Mutating an antibody Fv against UPF0342 protein OB1136

The target is UPF0342 protein OB1136 from Oceanobacillus iheyensis: MANTLDVANNLEQALRESDEFKSLKEAYEAVMGEPTAKQMFENFRDTQLSLQEKQMQGIEITEEEVEKARQVVETVQQHEGISKLMEEEQRLNNLINEISQIITKPLEDLYGTAEQN

The starting Fv (heavy chain H:, light chain L:, each numbered sequentially; target residues take no prefix) is: VH: QVQLVQSGAEVKKPGASVKVSCKAFGYSLTFPNAHWVRQAPGQGLEWVGWIYIDIGYTNYAQKFQGRVTMTRDTSISTAYMELSRLRSDDTAVYYCARDNSWIFIPKNLDYWGQGTMVTVSS VL: DIQMTQSPSSVSASVGDRVTIACRASQSIKRKLNWYQQRPGKAPQLLIYAAKYLQSGVPSRFSGSGSGTDFTLTINSLQPEDFATYYCQQRLSDTVTFGGGTKLEIK

The two are predicted to dock like this:
Amino acid sequence: MANTLDVANNLEQALRESDEFKSLKEAYEAVMGEPTAKQMFENFRDTQLSLQEKQMQGIEITEEEVEKARQVVETVQQHEGISKLMEEEQRLNNLINEISQIITKPLEDLYGTAEQN
Amino acid sequence: QVQLVQSGAEVKKPGASVKVSCKAFGYSLTFPNAHWVRQAPGQGLEWVGWIYIDIGYTNYAQKFQGRVTMTRDTSISTAYMELSRLRSDDTAVYYCARDNSWIFIPKNLDYWGQGTMVTVSS
Amino acid sequence: DIQMTQSPSSVSASVGDRVTIACRASQSIKRKLNWYQQRPGKAPQLLIYAAKYLQSGVPSRFSGSGSGTDFTLTINSLQPEDFATYYCQQRLSDTVTFGGGTKLEIK
């Protein structure tokens, strides 16, 4: 008899074995194995995290900060390896969103309300 | 589920302006980016521009620079597109579409409004 | 601006056929290419993103390929609901351009 946590552990293993995760892992390792690409990607991720933190804290993001962030994004998207990594992140995120919708289905059925992200 | 509902059809004369709204519905909805895409009768899709709703950043297709303004009201999860100095070749269905991207990372237009017909005639 | 050229502009085919639609960008857009399906009188729907990945709910008979400037959408074993207009769209930067569309008609 499988309980909820046993099934969740099986889902974790399925994710690890998925094409989505394997492709992401390969793309990540390719970026992290090349020093210039690694630095560009880390700068991009630091920029994204900084903006997200300000938004969560209600701190104003200036037009100058927005333009700088846009330029960082344009720069990393020209890099082949980083562009591939970003595509694979999108793909995995889409799968996780599908799983989330499945998990919340019993509550939707019970209360007759649907919430989508 | 995300639902985008647009304002109703408009009939305008040349030289006028039109403002189309796009309201997002859904409990706990995020509506981070709105794109506007138009389609003249029998023609293909044409991108007009986009707005990052939380901060108001806009980028317009070159063809519409100076005639289009995109705004938003975050308190009611609504995006707006205003097109001025209308001419007959602006007659089209105007769609809004959501881009649920990371900040400034172009992605997909995954949810679309039903479209708003704007007719410009003398 | 990046120009997107689709070919053919229309194609007639029968249920069960295999159809291939082409899209060419005026410069490299890497894999930043989406495909949309638009049925008559309806808003477009996202079909394929990043040149090759199927959007949730899209049947496996659809596939996308390509990188750089040349891309294809393939439909294996055409179904009645597949008769629609298909658009490619580039997303290399924060500007967007669509191809001219390919209308797929029942033969």
């Amino acid at each position: 008899m499988a309980n909820t946590l046993d099934v969740a552990n099986n889902l974790e293993q399925a994710l690890r074995e998925s094409d989505e995760f394997k492709s992401l892992k390969e793309a990540y390792e390719a970026v992290m194995g090349e020093p210039t690409a690694k630095q560009m990607f880390e700068n991009f991720r630091d920029t994204q995290l900084s903006l997200q933190e300000k938004q969560m804290q209600g701190i104003e993001i200036t037009e100058e900060e927005v333009e700088k962030a846009r330029q960082v994004v344009e720069t990393v998207q020209q890099h082949e390896g980083i562009s591939k990594l970003m595509e694979e992140e999108q793909r995995l995120n889409n799968l996780i969103n599908e799983i989330s919708q499945i998990i919340t289905k019993p509550l939707e059925d019970l209360y007759g309300t649907a919430e989508q992200n | 589920q995300v639902q985008l509902v647009q304002s109703g059809a408009e009939v305008k004369k040349p030289g006028a302006s039109v403002k189309v709204s796009c309201k997002a519905f859904g409990y706990s909805l995020t509506f981070p980016n709105a794109h506007w895409v138009r389609q003249a009768p029998g023609q293909g899709l044409e991108w007009v521009g986009w707005i990052y709703i939380d901060i108001g950043y806009t980028n317009y297709a070159q063809k519409f620079q100076g005639r289009v303004t995109m705004t938003r009201d975050t308190s009611i999860s609504t995006a707006y597109m205003e097109l001025s100095r209308l001419r007959s070749d602006d007659t089209a269905v105007y769609y809004c579409a959501r881009d649920n991207s990371w900040i400034f990372i172009p992605k997909n237009l995954d949810y679309w409004g039903q479209g708003t017909m704007v007719t410009v005639s003398s | 601006d990046i120009q997107m050229t689709q070919s053919p502009s229309s194609v007639s085919a029968s249920v069960g056929d295999r159809v291939t639609i082409a899209c060419r960008a005026s410069q490299s857009i890497k894999r930043k290419l989406n495909w949309y399906q638009q049925r008559p009188g309806k808003a477009p729907q996202l079909l394929i993103y990043a040149a090759k990945y199927l959007q949730s709910g899209v049947p496996s008979r659809f596939s996308g390929s390509g990188s750089g400037t040349d891309f294809t959408l393939t439909i294996n074993s055409l179904q009645p609901e597949d008769f629609a207009t298909y658009y490619c769209q580039q997303r290399l930067s924060d500007t967007v351009t669509f191809g001219g569309g390919t209308k797929l008609e029942i033969k």

All structures and outcomes here are computed, not measured, with each effect judged by comparing predicted interfaces.

1. What comes of valine in place of H:Tyr57, asparagine in place of H:Ile103, tyrosine in place of H:Phe104 and histidine in place of L:Ser93? The calculation disfavors them relative to the template, the best design so far. In the template, H:Tyr57 hydrogen-bonds to Arg70, H:Ile103 rests on Leu51, and H:Phe104 covers Val66, Ala69, Arg70 and Val73; L:Ser93 has no steady partner. The mutant cannot be placed reliably, but added polarity may suit this largely nonpolar surface poorly.

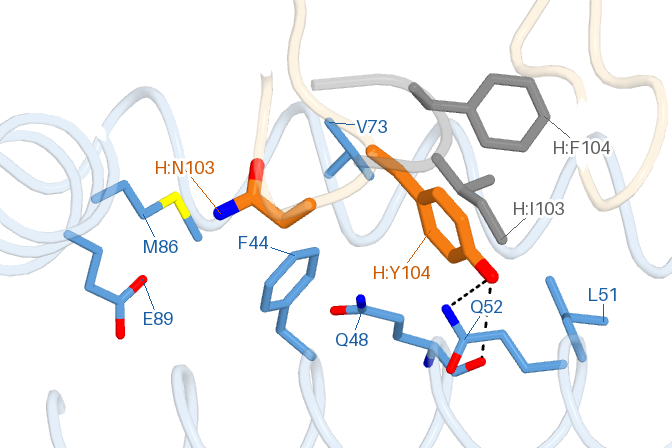
Tyrosine in place of H:Phe104 and asparagine in place of H:Ile103 near Leu51 and Val73, with old side chains gray, new ones orange and target residues blue. Throughout, dashed lines are the polar contacts of just the one model drawn; the text follows the consensus of the predictions, so the two can differ.

2. How does arginine in place of H:Trp102 fare? The calculation is indifferent, so the template stays. Tryptophan only grazes Gln48, whereas arginine lies against Phe44 and Gln48 and forms a salt bridge with Glu89. However, the binder shifts and loses contacts, including H:Ile103 with Leu51, so gains and losses plausibly cancel.

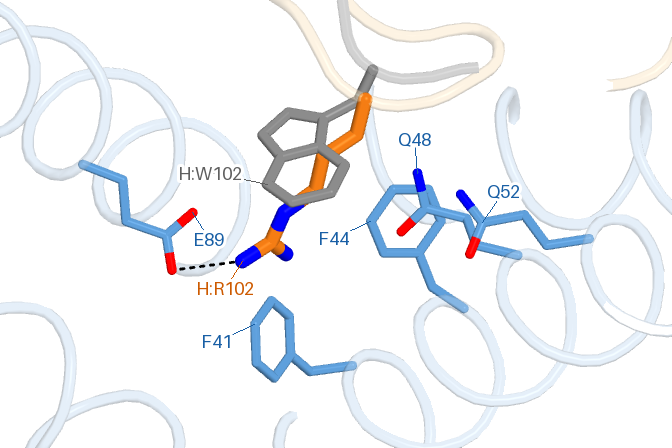
Arginine in place of H:Trp102, with Phe44, Gln48 and Glu89.

3. What about threonine in place of H:Ser28, serine in place of H:Ile105 and phenylalanine in place of L:Lys32? This step is slightly disfavored. H:Ser28 has no steady contact, but H:Ile105 nestles among Phe44, Val73 and Met86, and L:Lys32 hydrogen-bonds to Ser83. The new pose is uncertain; serine probably fills that hydrophobic patch poorly, and phenylalanine cannot supply the hydrogen bond.

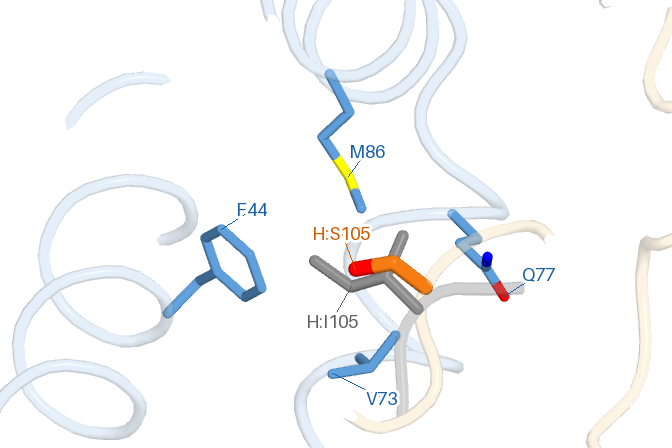
Serine in place of H:Ile105, with Phe44, Val73 and Met86.

4. What does isoleucine in place of H:Tyr57 do? It comes out about level and is not kept. Tyrosine touches Val66 and hydrogen-bonds to Arg70, while isoleucine, in a shifted pose, meets Ile61 and Val66. Hydrophobic packing may make up for the lost bond.

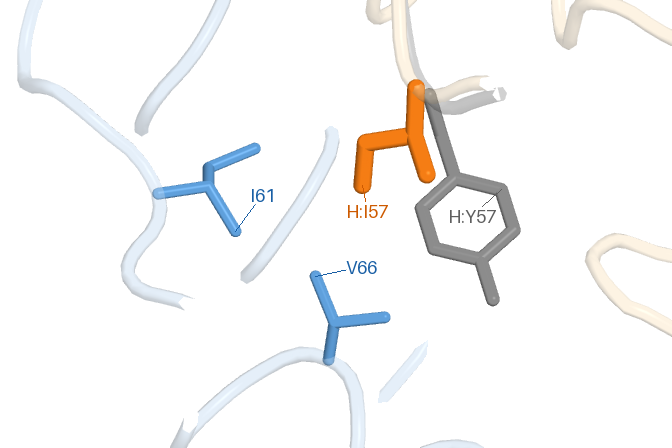
Isoleucine in place of H:Tyr57 near Ile61 and Val66, with the old binder overlaid on the new pose.

5. What follows from glutamine in place of H:Lys107, serine in place of L:Tyr49 and lysine in place of L:Ala50? The set is disfavored by the calculation. H:Lys107 merely brushes Gln90, but the framework residue L:Tyr49 lies along Gln90 and Arg91 and hydrogen-bonds to Asn94, while L:Ala50 sits against Glu87. Without a dependable new pose, lost ring packing and crowding by lysine remain conjectures.

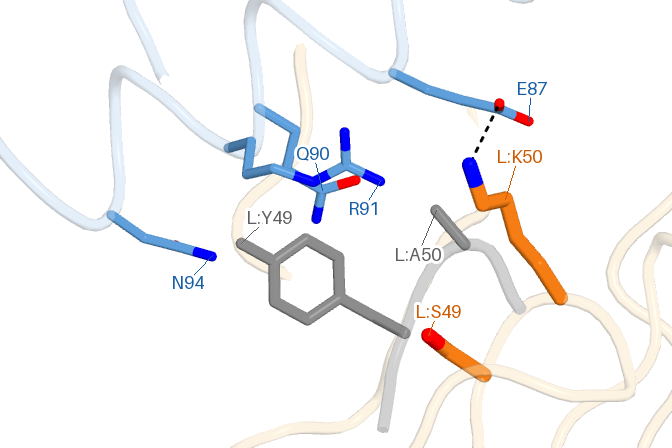
Lysine in place of L:Ala50 and serine in place of L:Tyr49, with Glu87, Gln90, Arg91 and Asn94.

6. How do tyrosine in place of H:Asn33, proline in place of H:Gly56 and alanine in place of L:Arg91 fare? They are favored, and all enter the template. None of these positions touches the target steadily, before or after. Elsewhere H:Asp54 gains contact with Gln55, and L:Lys30 loses its salt bridge to Glu80. The contacts do not explain the result; altered loop shape might.

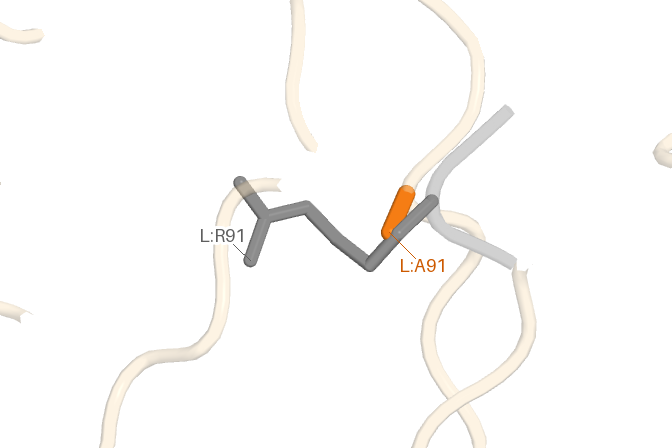
Alanine in place of L:Arg91, with no target residue near enough to show.

7. What happens with histidine in place of L:Arg31, threonine in place of L:Lys32 and asparagine in place of L:Ser56? The calculation strongly disfavors them. In the template, L:Arg31 forms salt bridges with Glu80 and Glu87, L:Lys32 also pairs with Glu87, and L:Ser56 hydrogen-bonds to Glu98. No trustworthy pose emerges, but removing positive charge from CDR-L1 beside these glutamates is a likely cost.

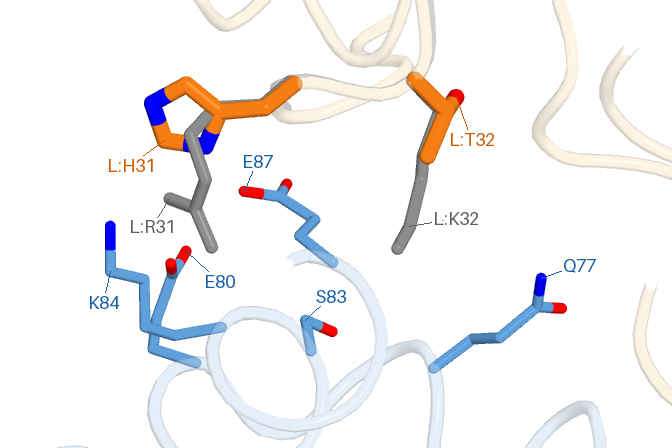
Histidine in place of L:Arg31 and threonine in place of L:Lys32, with Glu80, Ser83 and Glu87.

8. What about tyrosine in place of H:Trp102, phenylalanine in place of H:Ile103 and leucine in place of L:Lys32? This step is disfavored. Beforehand, H:Trp102 skims Gln52, H:Ile103 leans on Gln48, and L:Lys32 bonds to Ser83 and Glu87. Leucine can make neither polar interaction, which may matter, although the mutant's placement is unresolved.

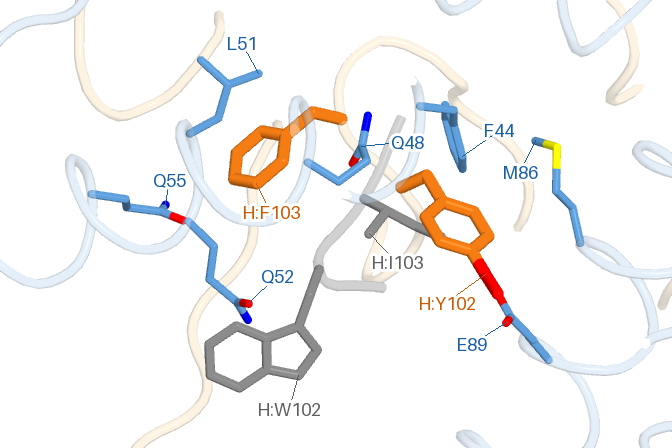
Tyrosine in place of H:Trp102 and phenylalanine in place of H:Ile103 near Gln48 and Gln52, with the old binder overlaid on the new pose.

9. What results from tyrosine in place of H:Trp102, asparagine in place of H:Ile103, leucine in place of H:Pro106 and glutamine in place of L:Lys32? The calculation is neutral, and the template stands. H:Tyr102 reaches Glu89 and Asn93, H:Asn103 leaves Gln48 for Phe44 and Glu89, and H:Leu106 meets Arg70. L:Gln32 holds Glu87 through a hydrogen bond instead of a salt bridge. Losses elsewhere, including the H:Tyr57 bond to Arg70, may offset the gains.

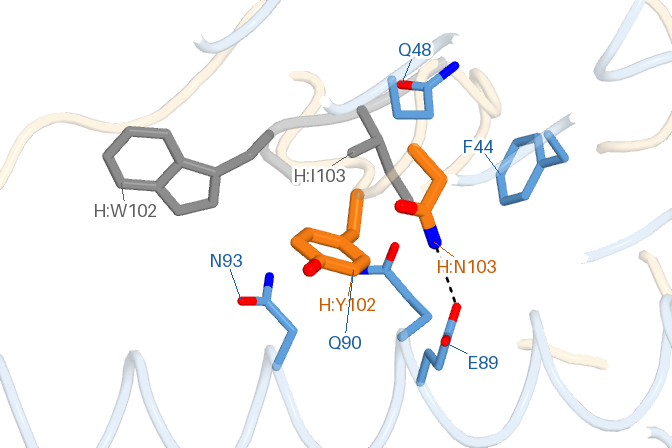
Tyrosine in place of H:Trp102 and asparagine in place of H:Ile103 near Phe44, Glu89 and Asn93, with the old binder overlaid on the new pose.

10. How do aspartate in place of H:Thr30, isoleucine in place of H:Tyr52, tryptophan in place of L:Arg31 and lysine in place of L:Ala50 fare? They are disfavored. Neither heavy-chain position has a steady contact, whereas both light-chain positions touch Glu87. The new pose is unreliable, but losing arginine's salt bridges echoes step 7, and enlarging the alanine echoes step 5.

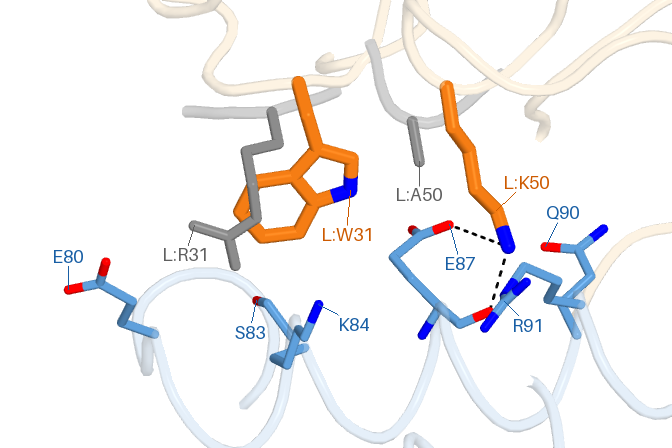
Tryptophan in place of L:Arg31 and lysine in place of L:Ala50, with Glu80 and Glu87.

11. What does glutamine in place of H:Asp54 do? It is probably disfavored and is not kept. Either side chain touches Gln55, but the binder shifts, breaking the L:Ser56 bond to Glu98 and bringing L:Asp94 near the like-charged Glu74. Any penalty may arise from these distant changes.

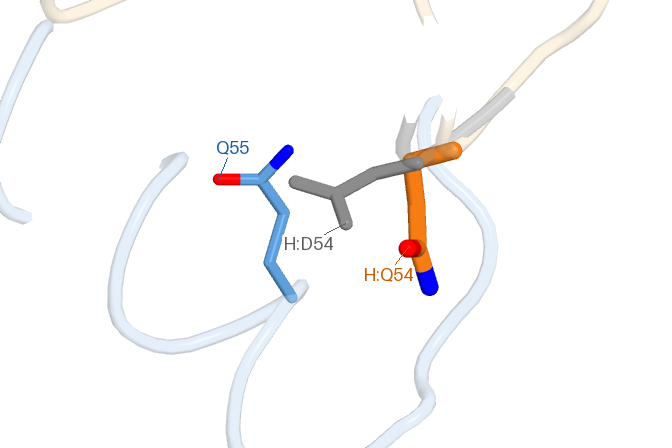
Glutamine in place of H:Asp54, with Gln55.

12. What does glycine in place of H:Ser101 do? The calculation strongly favors this mutation, which joins the template. Serine hardly reaches Gln90, and glycine has no steady contact. Yet H:Trp102 gains Met86, and H:Ile105 and L:Leu92 gain Gln77, although some other contacts lapse. Glycine's backbone freedom may let CDR-H3 settle more snugly against the helices.

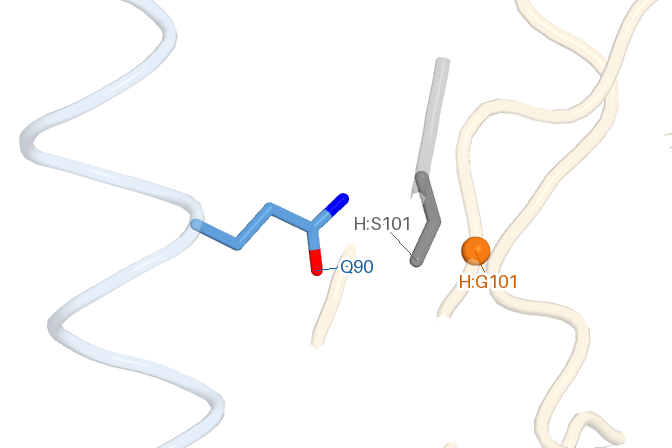
Glycine in place of H:Ser101, with Gln90.

13. What comes of serine in place of H:Ile103, tryptophan in place of H:Phe104, glutamine in place of H:Lys107 and aspartate in place of L:Arg31? The combination is strongly disfavored. In a shifted pose, H:Ser103 gives up packing against Gln48 and Leu51, H:Trp104 moves off Val66 and Arg70 toward those residues, and H:Gln107 retains Gln90. L:Asp31 trades salt bridges for a negative charge beside Glu87. Repulsion and lost packing could both contribute.

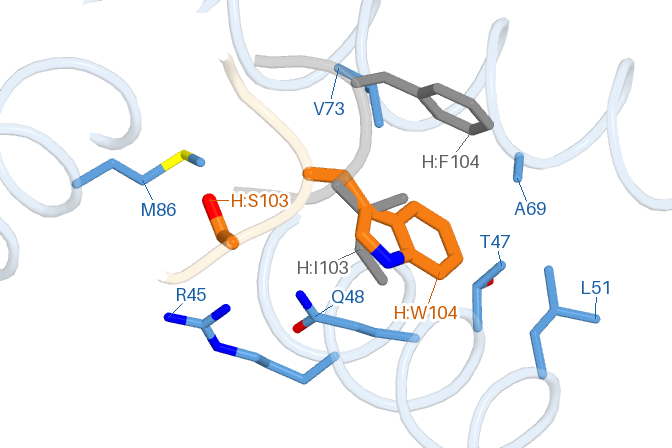
Tryptophan in place of H:Phe104 and serine in place of H:Ile103 near Gln48, Leu51 and Val73, with the old binder overlaid on the new pose.

14. What about isoleucine in place of H:Ala34, tyrosine in place of H:Asp54 and phenylalanine in place of L:Leu92? The calculation disfavors them. H:Ile34 stays off the target, H:Tyr54 still touches Gln55, and L:Phe92 loses leucine's backbone hydrogen bond to Gln77. Light-chain packing against Glu87, Glu88 and Arg91 also thins, which may explain the decline.

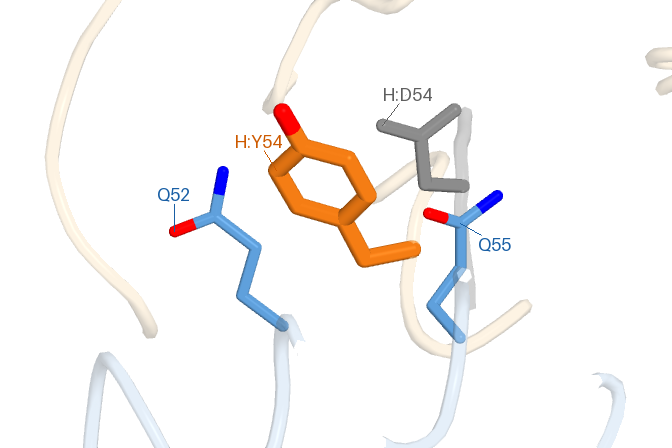
Tyrosine in place of H:Asp54, with Gln52 and Gln55.

15. What happens with arginine in place of H:Trp102, tyrosine in place of H:Ile103, valine in place of H:Pro106 and phenylalanine in place of L:Leu92? The set is favored and becomes the template. H:Arg102 exchanges packing against Phe44, Gln48 and Met86 for a hydrogen bond to Gln52. H:Tyr103 keeps Gln48 and Leu51, adds Gln52 and hydrogen-bonds to Gln55. H:Val106 has no steady partner, and L:Phe92 meets Gln78. A ring with a polar tip plausibly suits the glutamine-rich helix around Leu51, though no mutation can be credited alone.

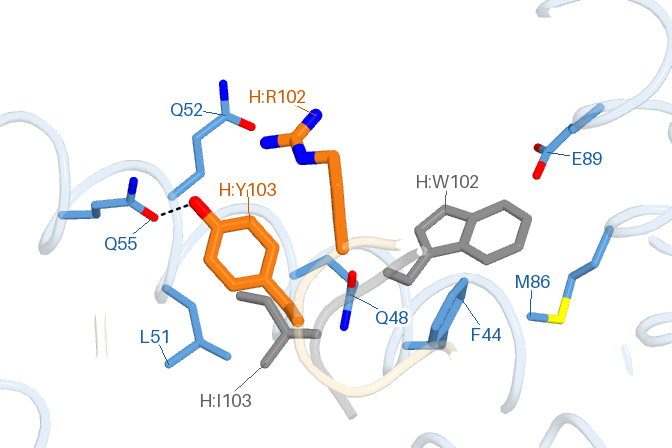
Tyrosine in place of H:Ile103 and arginine in place of H:Trp102, with Gln48, Leu51, Gln52 and Gln55.

The best design carries the mutations of steps 6, 12 and 15, has a confidently predicted interface, and is strongly favored over the start: VH: QVQLVQSGAEVKKPGASVKVSCKAFGYSLTFPYAHWVRQAPGQGLEWVGWIYIDIPYTNYAQKFQGRVTMTRDTSISTAYMELSRLRSDDTAVYYCARDNGRYFIVKNLDYWGQGTMVTVSS VL: DIQMTQSPSSVSASVGDRVTIACRASQSIKRKLNWYQQRPGKAPQLLIYAAKYLQSGVPSRFSGSGSGTDFTLTINSLQPEDFATYYCQQAFSDTVTFGGGTKLEIK

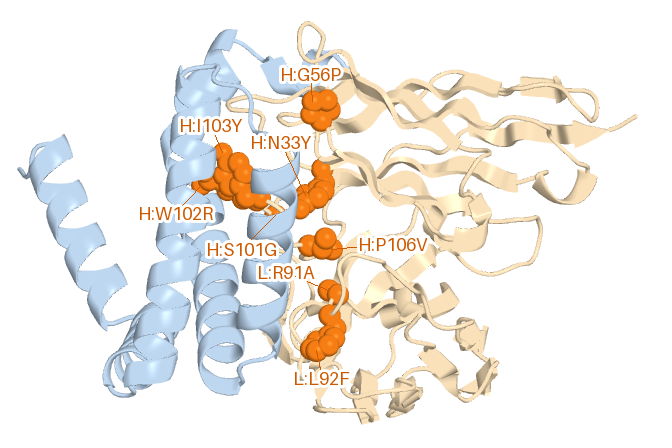
The final complex, with the target pale blue, the binder pale orange and the mutated side chains as orange spheres.

Against this target, the predictions favor a hydrophobic center in CDR-H3, with H:Phe104 against Val66, Ala69 and Arg70, and H:Ile105 against Phe44, Val73 and Met86. Glycine at H:101 gives the only gain traced to a single mutation, apparently an indirect one. The best design meets Gln48, Gln52 and Gln55 with hydrogen-bonding residues, H:Asp54, H:Arg102 and H:Tyr103, while H:57 tolerates tyrosine or isoleucine beside Val66.

On the light chain, the predictions favor positive charge at L:30 and L:31 facing Glu80 and Glu87, a polar residue at L:32 and a small one at L:50. L:Tyr49, L:Tyr53 and L:Ser56 supply hydrogen bonds to Asn94, Glu88 and Glu98, respectively. The predictions disfavor combinations that remove or reverse the charge of L:Arg31, put lysine at L:50, or shrink H:Ile103, H:Ile105 or L:Tyr49 to serine, though none of those mutations is tested alone.